Designing a minibinder against the lipoprotein Blc

The target was the outer membrane lipoprotein Blc from Chlorobiaceae.

Target sequence, possibly a single domain: MFRKLFTSSKPVTRGPETVAQVDVRKYCGTWYEIASFQPKEQRSCTKTKAEYTLNSAGYVDVRNSCRKKGRERAIRARAYVLPDSGNAKLLVKFFRIIKGDYWIVSLADDYAWAAVSSPAMRSLWILSRTPYMEDSVYEGIVRMLEDKGFDVARLRKTPQGE

Starting binder sequence: MSEEIEELLARAMRLFRRVVEKYASSGPLANQFDEPAERYRREIEELSEEEQRREIEEFIAALEAML

This is the structural model for those sequences.
Amino acid sequence: MFRKLFTSSKPVTRGPETVAQVDVRKYCGTWYEIASFQPKEQRSCTKTKAEYTLNSAGYVDVRNSCRKKGRERAIRARAYVLPDSGNAKLLVKFFRIIKGDYWIVSLADDYAWAAVSSPAMRSLWILSRTPYMEDSVYEGIVRMLEDKGFDVARLRKTPQGE
Amino acid sequence: MSEEIEELLARAMRLFRRVVEKYASSGPLANQFDEPAERYRREIEELSEEEQRREIEEFIAALEAML
């Protein structure tokens, strides 16, 4: 039992538990946003997705995009895996100095879907390798997130249709 | 923080909100204003006043270039 060895590092007690381990290379690739906590002014975007590419320098290149009024809108960032997090906590940097915490709180065994949040649980994203998700799968993920303490009534489906 | 720095930061945050609104719904973290803004303020508060001015002015310039 090694609990005493870890108490001297002051474990993070704030926020949801993350998955134990993530293979960053396997986590990379394309993720479609199925649902998230969304501001009302952001509802006009469709086909929202994130593309993650492992950079040889050791960070993840991020390209987030959506379609709005027939045009692609995209933003780039870099994500850095935090040490001693099982690769489940990343710091995402937009522009020169804007940063956000990216915590993988649930992940399918085959990496087919993921749930990502901020530490304070004020942000939540449900991601999928395909732009669609079966309702029963989605509802199961939502129930699990509710059991973890998320206010799932705030989730809004992200249009992925054509 | 000094009143000058607070005014610069307020200007930066108004510009940042406009940038977020312009790029809204672009996936994880890109549509968030409140949490990134709160984090930025905490990081700025830890700098000297000269560093605060420099960093915020550079951020303002970068945000303006995006709008």

All structures and binding outcomes here were computed by a prediction model, and none was measured experimentally.

1. The first variant carried E55F in the binder's third helix, where the glutamate had no consistent contact with the target. It scored below the starting design, which remained the parent. The model could not place this binder with confidence, so no contacts were available to explain the loss.

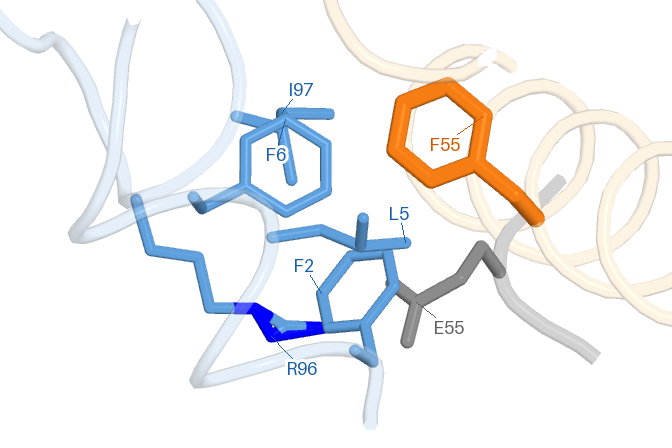
E55F near target R96 and I97, with the old side chain gray, the new one orange and target residues blue. Only one of the repeated predictions is pictured each time, with dashes for its possible hydrogen bonds; the description keeps to bonds found in a majority of the models.

2. In F16L/L29H/E38A/R39E, binder F16 had rested on target I98, and L29 on target V92, F94, G100, Y102 and W125. Binder E38 and R39 had formed salt bridges with target R122 and D101, respectively. Computed binding fell sharply, and no reliable complex emerged. A polar histidine in a hydrophobic patch and disrupted charge pairs were plausible causes, though no substitution was isolated.

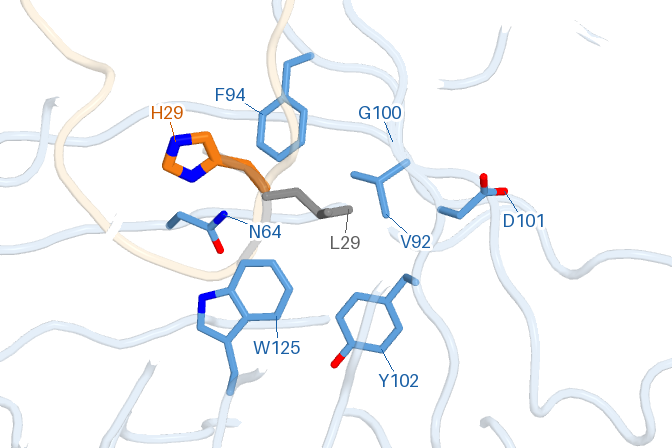
L29H with target V92, F94, Y102 and W125.

3. P28Y/P36L replaced both prolines of helix 2. Binder P28 had touched target Y102, W125 and L127, with a backbone hydrogen bond to N64, while P36 lay against target I98. The variant came out ahead in the prediction and became the parent. Y28 nestled among target V92, F94, G100, Y102 and W125, partly taking over from binder L29, and hydrogen-bonded to the backbone of target G100 and D101. L36 stayed on target I98, and binder N31 gained contacts with target S36, F37 and W125. Tyrosine's combination of ring and hydroxyl probably suited this pocket, although removing prolines may also have steadied the helix.

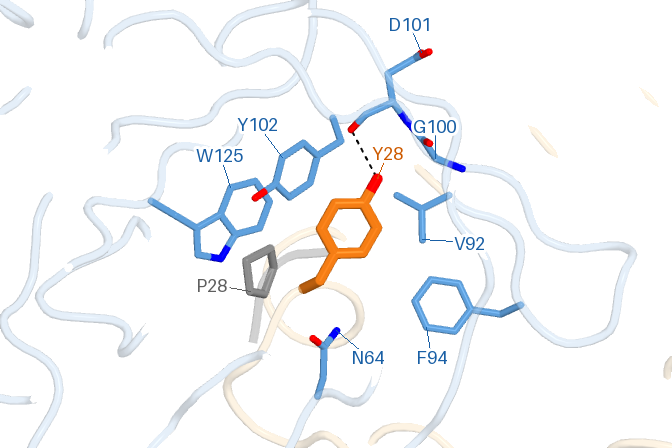
P28Y with target V92, F94, G100, D101, Y102 and W125.

4. A37V enlarged a helix 2 residue that made no lasting target contact. It was predicted to be tolerated, scoring about level with the parent, which was kept. The valine did not engage the target either, which likely explained the indifference.

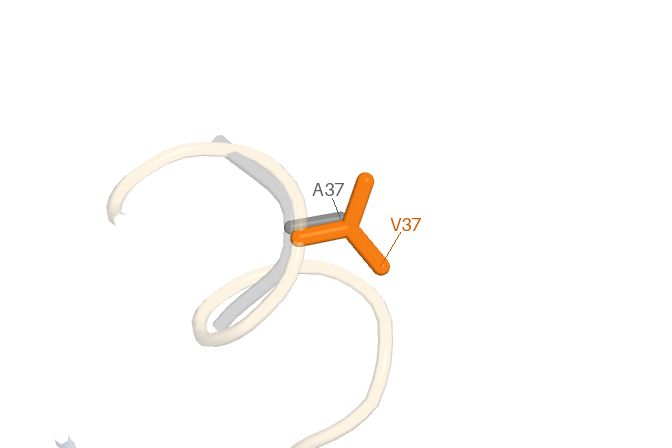
A37V, with no target residue near enough to show.

5. E35W replaced a helix 2 glutamate that hydrogen-bonded to target S118 and S123 and leaned on R122. By the model, the variant was less likely to bind. The tryptophan found no stable partner, and binder E38 lost its salt bridge to target R122. This polar patch seemed to prefer a hydrogen-bond acceptor to a bulky ring.

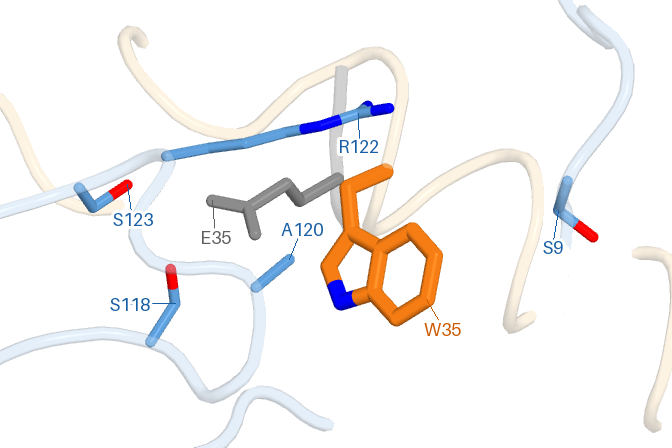
E35W with target S118, R122 and S123.

6. Y23D/L36I/R42F/E58N spanned all three helices. Binder Y23 had grazed target R73, A74 and I75, L36 had rested on target I98, R42 had brushed target K4, and E58 had paired with target R96. Computed binding went down. D23 and I36 made only glancing contacts, and F42 and N58 made no persistent ones. The missing salt bridge and looser packing could each have contributed.

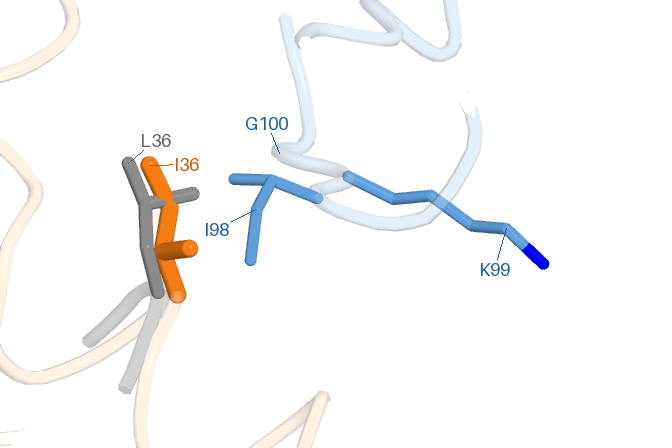
L36I with target I98, K99 and G100.

7. G27D added a side chain in the loop before helix 2, where the glycine had lightly touched target E33, T48 and W125. The substitution was predicted to be damaging. D27 reached target C45, but binder Y28 lost its contact with target V92 and its hydrogen bonds to G100 and D101. Glycine's small size or flexibility probably helped seat the neighboring tyrosine.

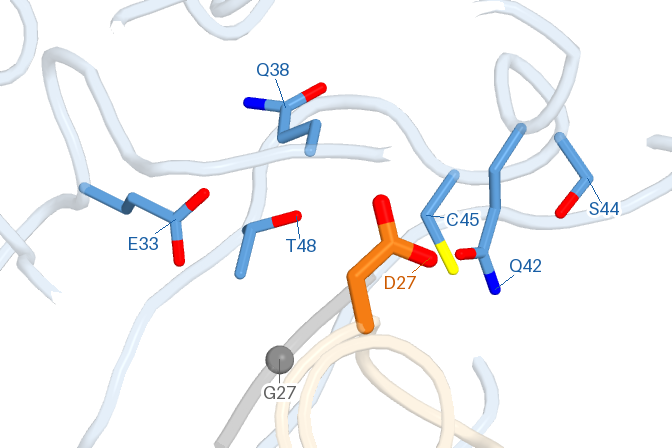
G27D with target E33, C45 and T48.

8. S25P, in the same loop, replaced a serine that only skimmed target C45, C66 and K68. This variant scored far above the parent and took its place. The proline pressed against those residues and target R73. Binder S26 gained packing against target T48 and C66, and binder Y23 formed a backbone-to-backbone hydrogen bond with target A74. The ring likely supplied nonpolar surface while holding the loop in a matching shape.

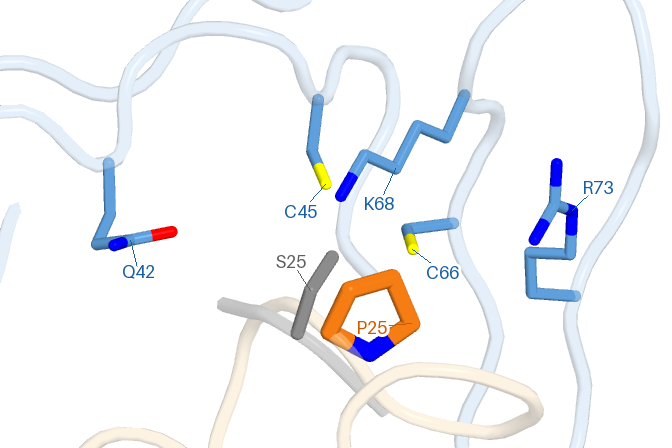
S25P with target C45, C66, K68 and R73.

9. Next came F16L/A24F/D34L/Y40R. Binder F16 had contacted target F95 and I98, A24 had sat on target I75, D34 had grazed target R122, and Y40 had covered target I97 and I98. The variant came out far behind in the prediction, and its placement was too uncertain to interpret. Crowding at position 24, a smaller side chain at 16 or a charge beside the target's isoleucines were possible causes.

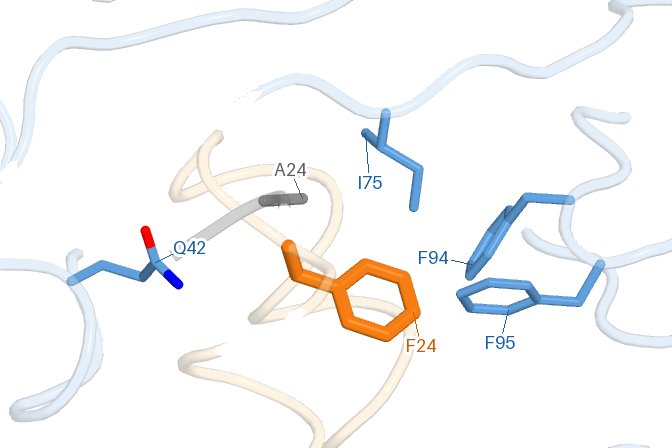
A24F with target Q42, I75, F94 and F95.

10. N31D changed a helix 2 asparagine that hydrogen-bonded to target S36 and the F37 backbone and lay against W125. Computed binding was essentially unchanged, and the parent stayed. The aspartate hydrogen-bonded to target S36 and W125 and formed a salt bridge with R43, but also sat near the negative target E33. Attraction and repulsion may have roughly canceled.

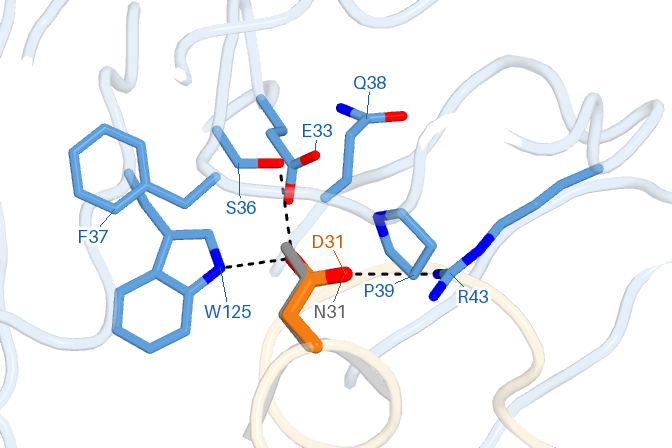
N31D with target E33, S36, R43 and W125.

11. Y23M/G27R/Y28V/N31H altered the loop and its flanks. Binder Y23 had engaged target A74 and I75, G27 had skimmed target E33, T48 and W125, Y28 had filled the aromatic pocket, and N31 had bonded to target S36 and F37. The model rated this variant much less likely to bind. R27 formed a salt bridge with target E33, and H31 kept a bond to target S36. However, M23 disengaged, and V28 retained only target F94 and W125. The new polar contacts apparently could not offset these losses.

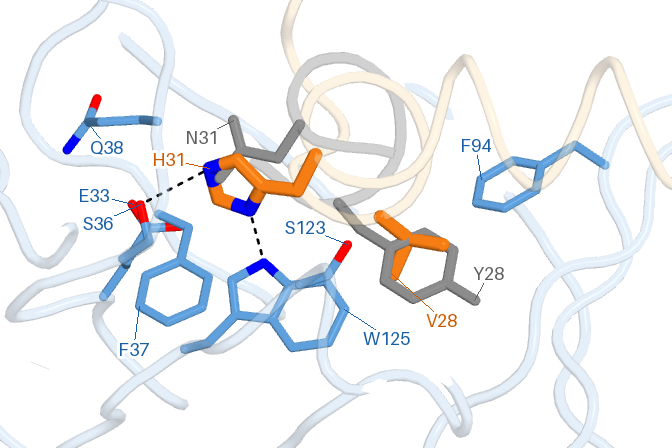
N31H and Y28V with target S36, Q38, F94 and W125.

12. Y28V/N31V/E43W/F59I again replaced the pocket tyrosine and the asparagine bonded to target S36. Binder E43 had paired with target K99, and F59 had covered target F95, I97 and I98. Computed binding dropped steeply. The binder shifted, bringing V28 against target E33 and A50. V31 made only faint contacts, W43 had no steady partner, and I59 kept just target I97. Losing several anchors together probably let the binder slide.

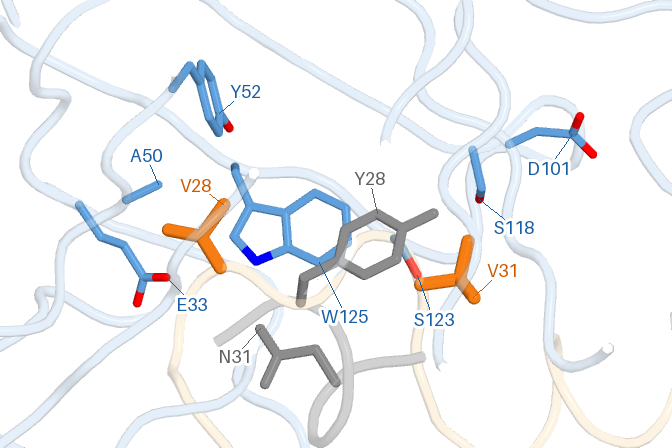
Y28V and N31V with target E33, A50, S123 and W125.

13. P25V exchanged the loop proline that lay against target C45, C66, K68 and R73. The variant scored far below the parent. Valine kept target C66 and R73 but otherwise touched S65, A74 and I75. Binder Y23 lost its backbone bond to target A74, and binder A24 left target I75. Since valine is also nonpolar, proline's advantage likely came from its shape and backbone restraint.

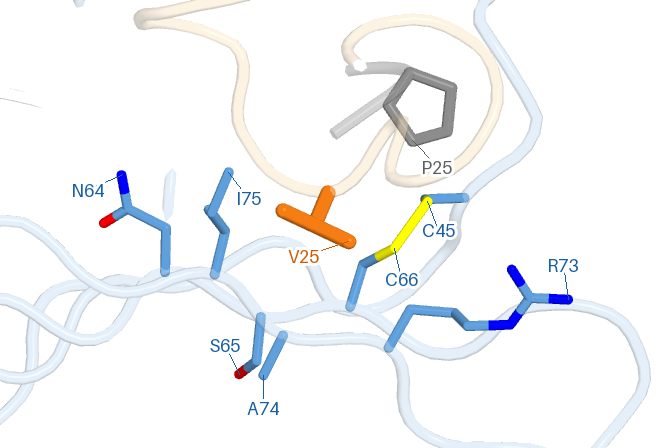
P25V, with the old binder overlaid on the new pose, near target C66, R73, A74 and I75.

14. N31D/R39I/Y40A/F59L revisited the asparagine beside target S36, F37 and W125. Binder R39 had touched target K99 and paired with D101, Y40 had covered target I97 and I98, and F59 had met both those isoleucines and target F95. The combination was predicted to be advantageous and became the parent. D31 again paired with target R43, I39 and A40 made only slight contact, and L59 kept the phenylalanine's partners. Binder I44 and E55 newly reached target I97, and binder A62 reached target F95, although L36 left target I98. Smaller side chains may have let the helices settle closer. N31D alone had been neutral, so the gain presumably needed at least one of the other substitutions.

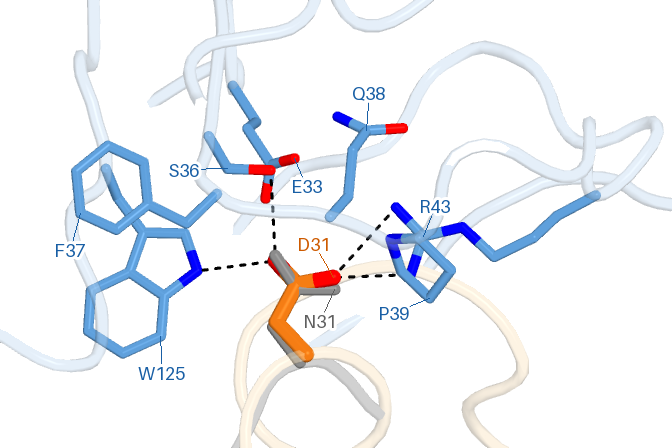
N31D beside target E33, S36, R43 and W125.

15. Y28I replaced the tyrosine that contacted target V92, F94, Y102 and W125 and bonded to the G100 and D101 backbone. It was predicted to be severely damaging. Isoleucine reached only target W125, and binder P25 and S26 also lost contacts. As with valine here, a short branched side chain seemed unable to match tyrosine's reach and hydrogen bonding.

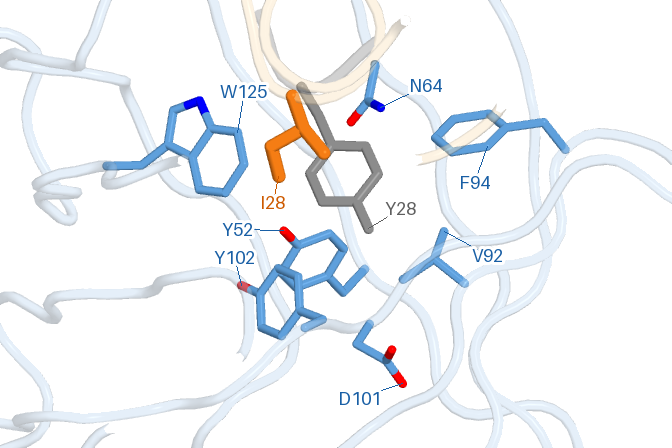
Y28I with target V92, F94, Y102 and W125.

16. L63W enlarged a helix 3 leucine resting on target F95. The variant came out behind in the prediction. Tryptophan touched both target F95 and I98, but binder L59 lost target F95 and binder E55 lost target I97. The extra bulk probably disturbed its neighbors' packing.

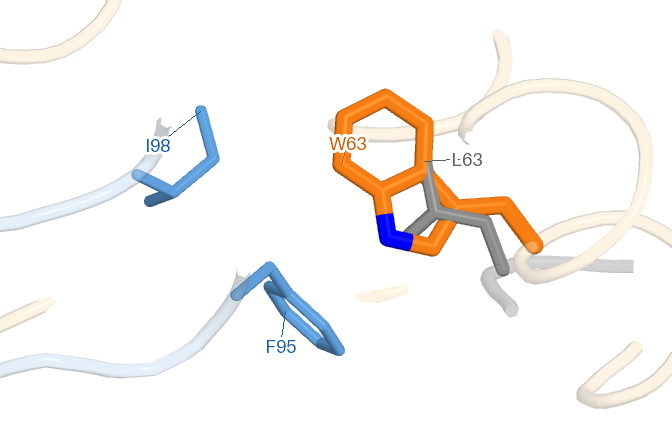
L63W with target F95 and I98.

The best design was variant 14, which carried S25P/P28Y/N31D/P36L/R39I/Y40A/F59L. It scored far above the start, and its interface was confidently predicted.

Final binder sequence: MSEEIEELLARAMRLFRRVVEKYAPSGYLADQFDELAEIARREIEELSEEEQRREIEELIAALEAML

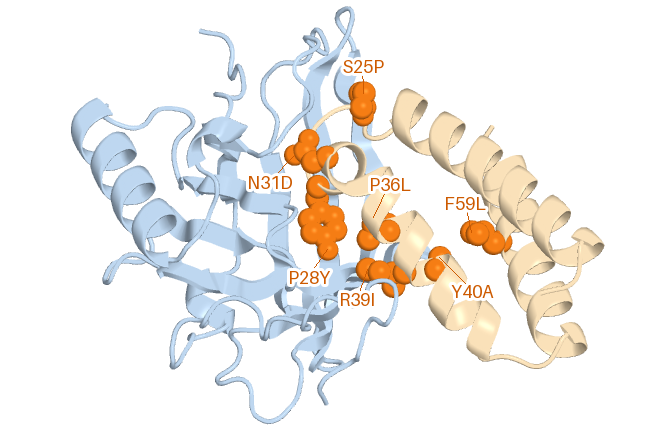
The final complex, with the target pale blue, the binder pale orange and side chains that differ from the start as orange spheres.

The predictions favored two binder anchors most clearly: a proline at 25 against target C45, C66, K68 and R73, and a tyrosine at 28 in the pocket lined by target V92, F94, Y102 and W125. Between them, glycine was preferred at 27. Along helix 2, they favored asparagine or aspartate at 31 for hydrogen bonding to target S36, and glutamate at 35 for target S118 and S123.

The best model also covered target F95, I97 and I98 with nonpolar binder residues, including F16, I44, L59, L63 and M66. Its glutamates at 38 and 43 paired with target R122 and K99, and those at 55 and 58 with target R96, though most of these positions were never changed alone. The predictions argued against short branched residues at 28, valine at 25, aspartate at 27 and bulky aromatics at 35, 55 or 63.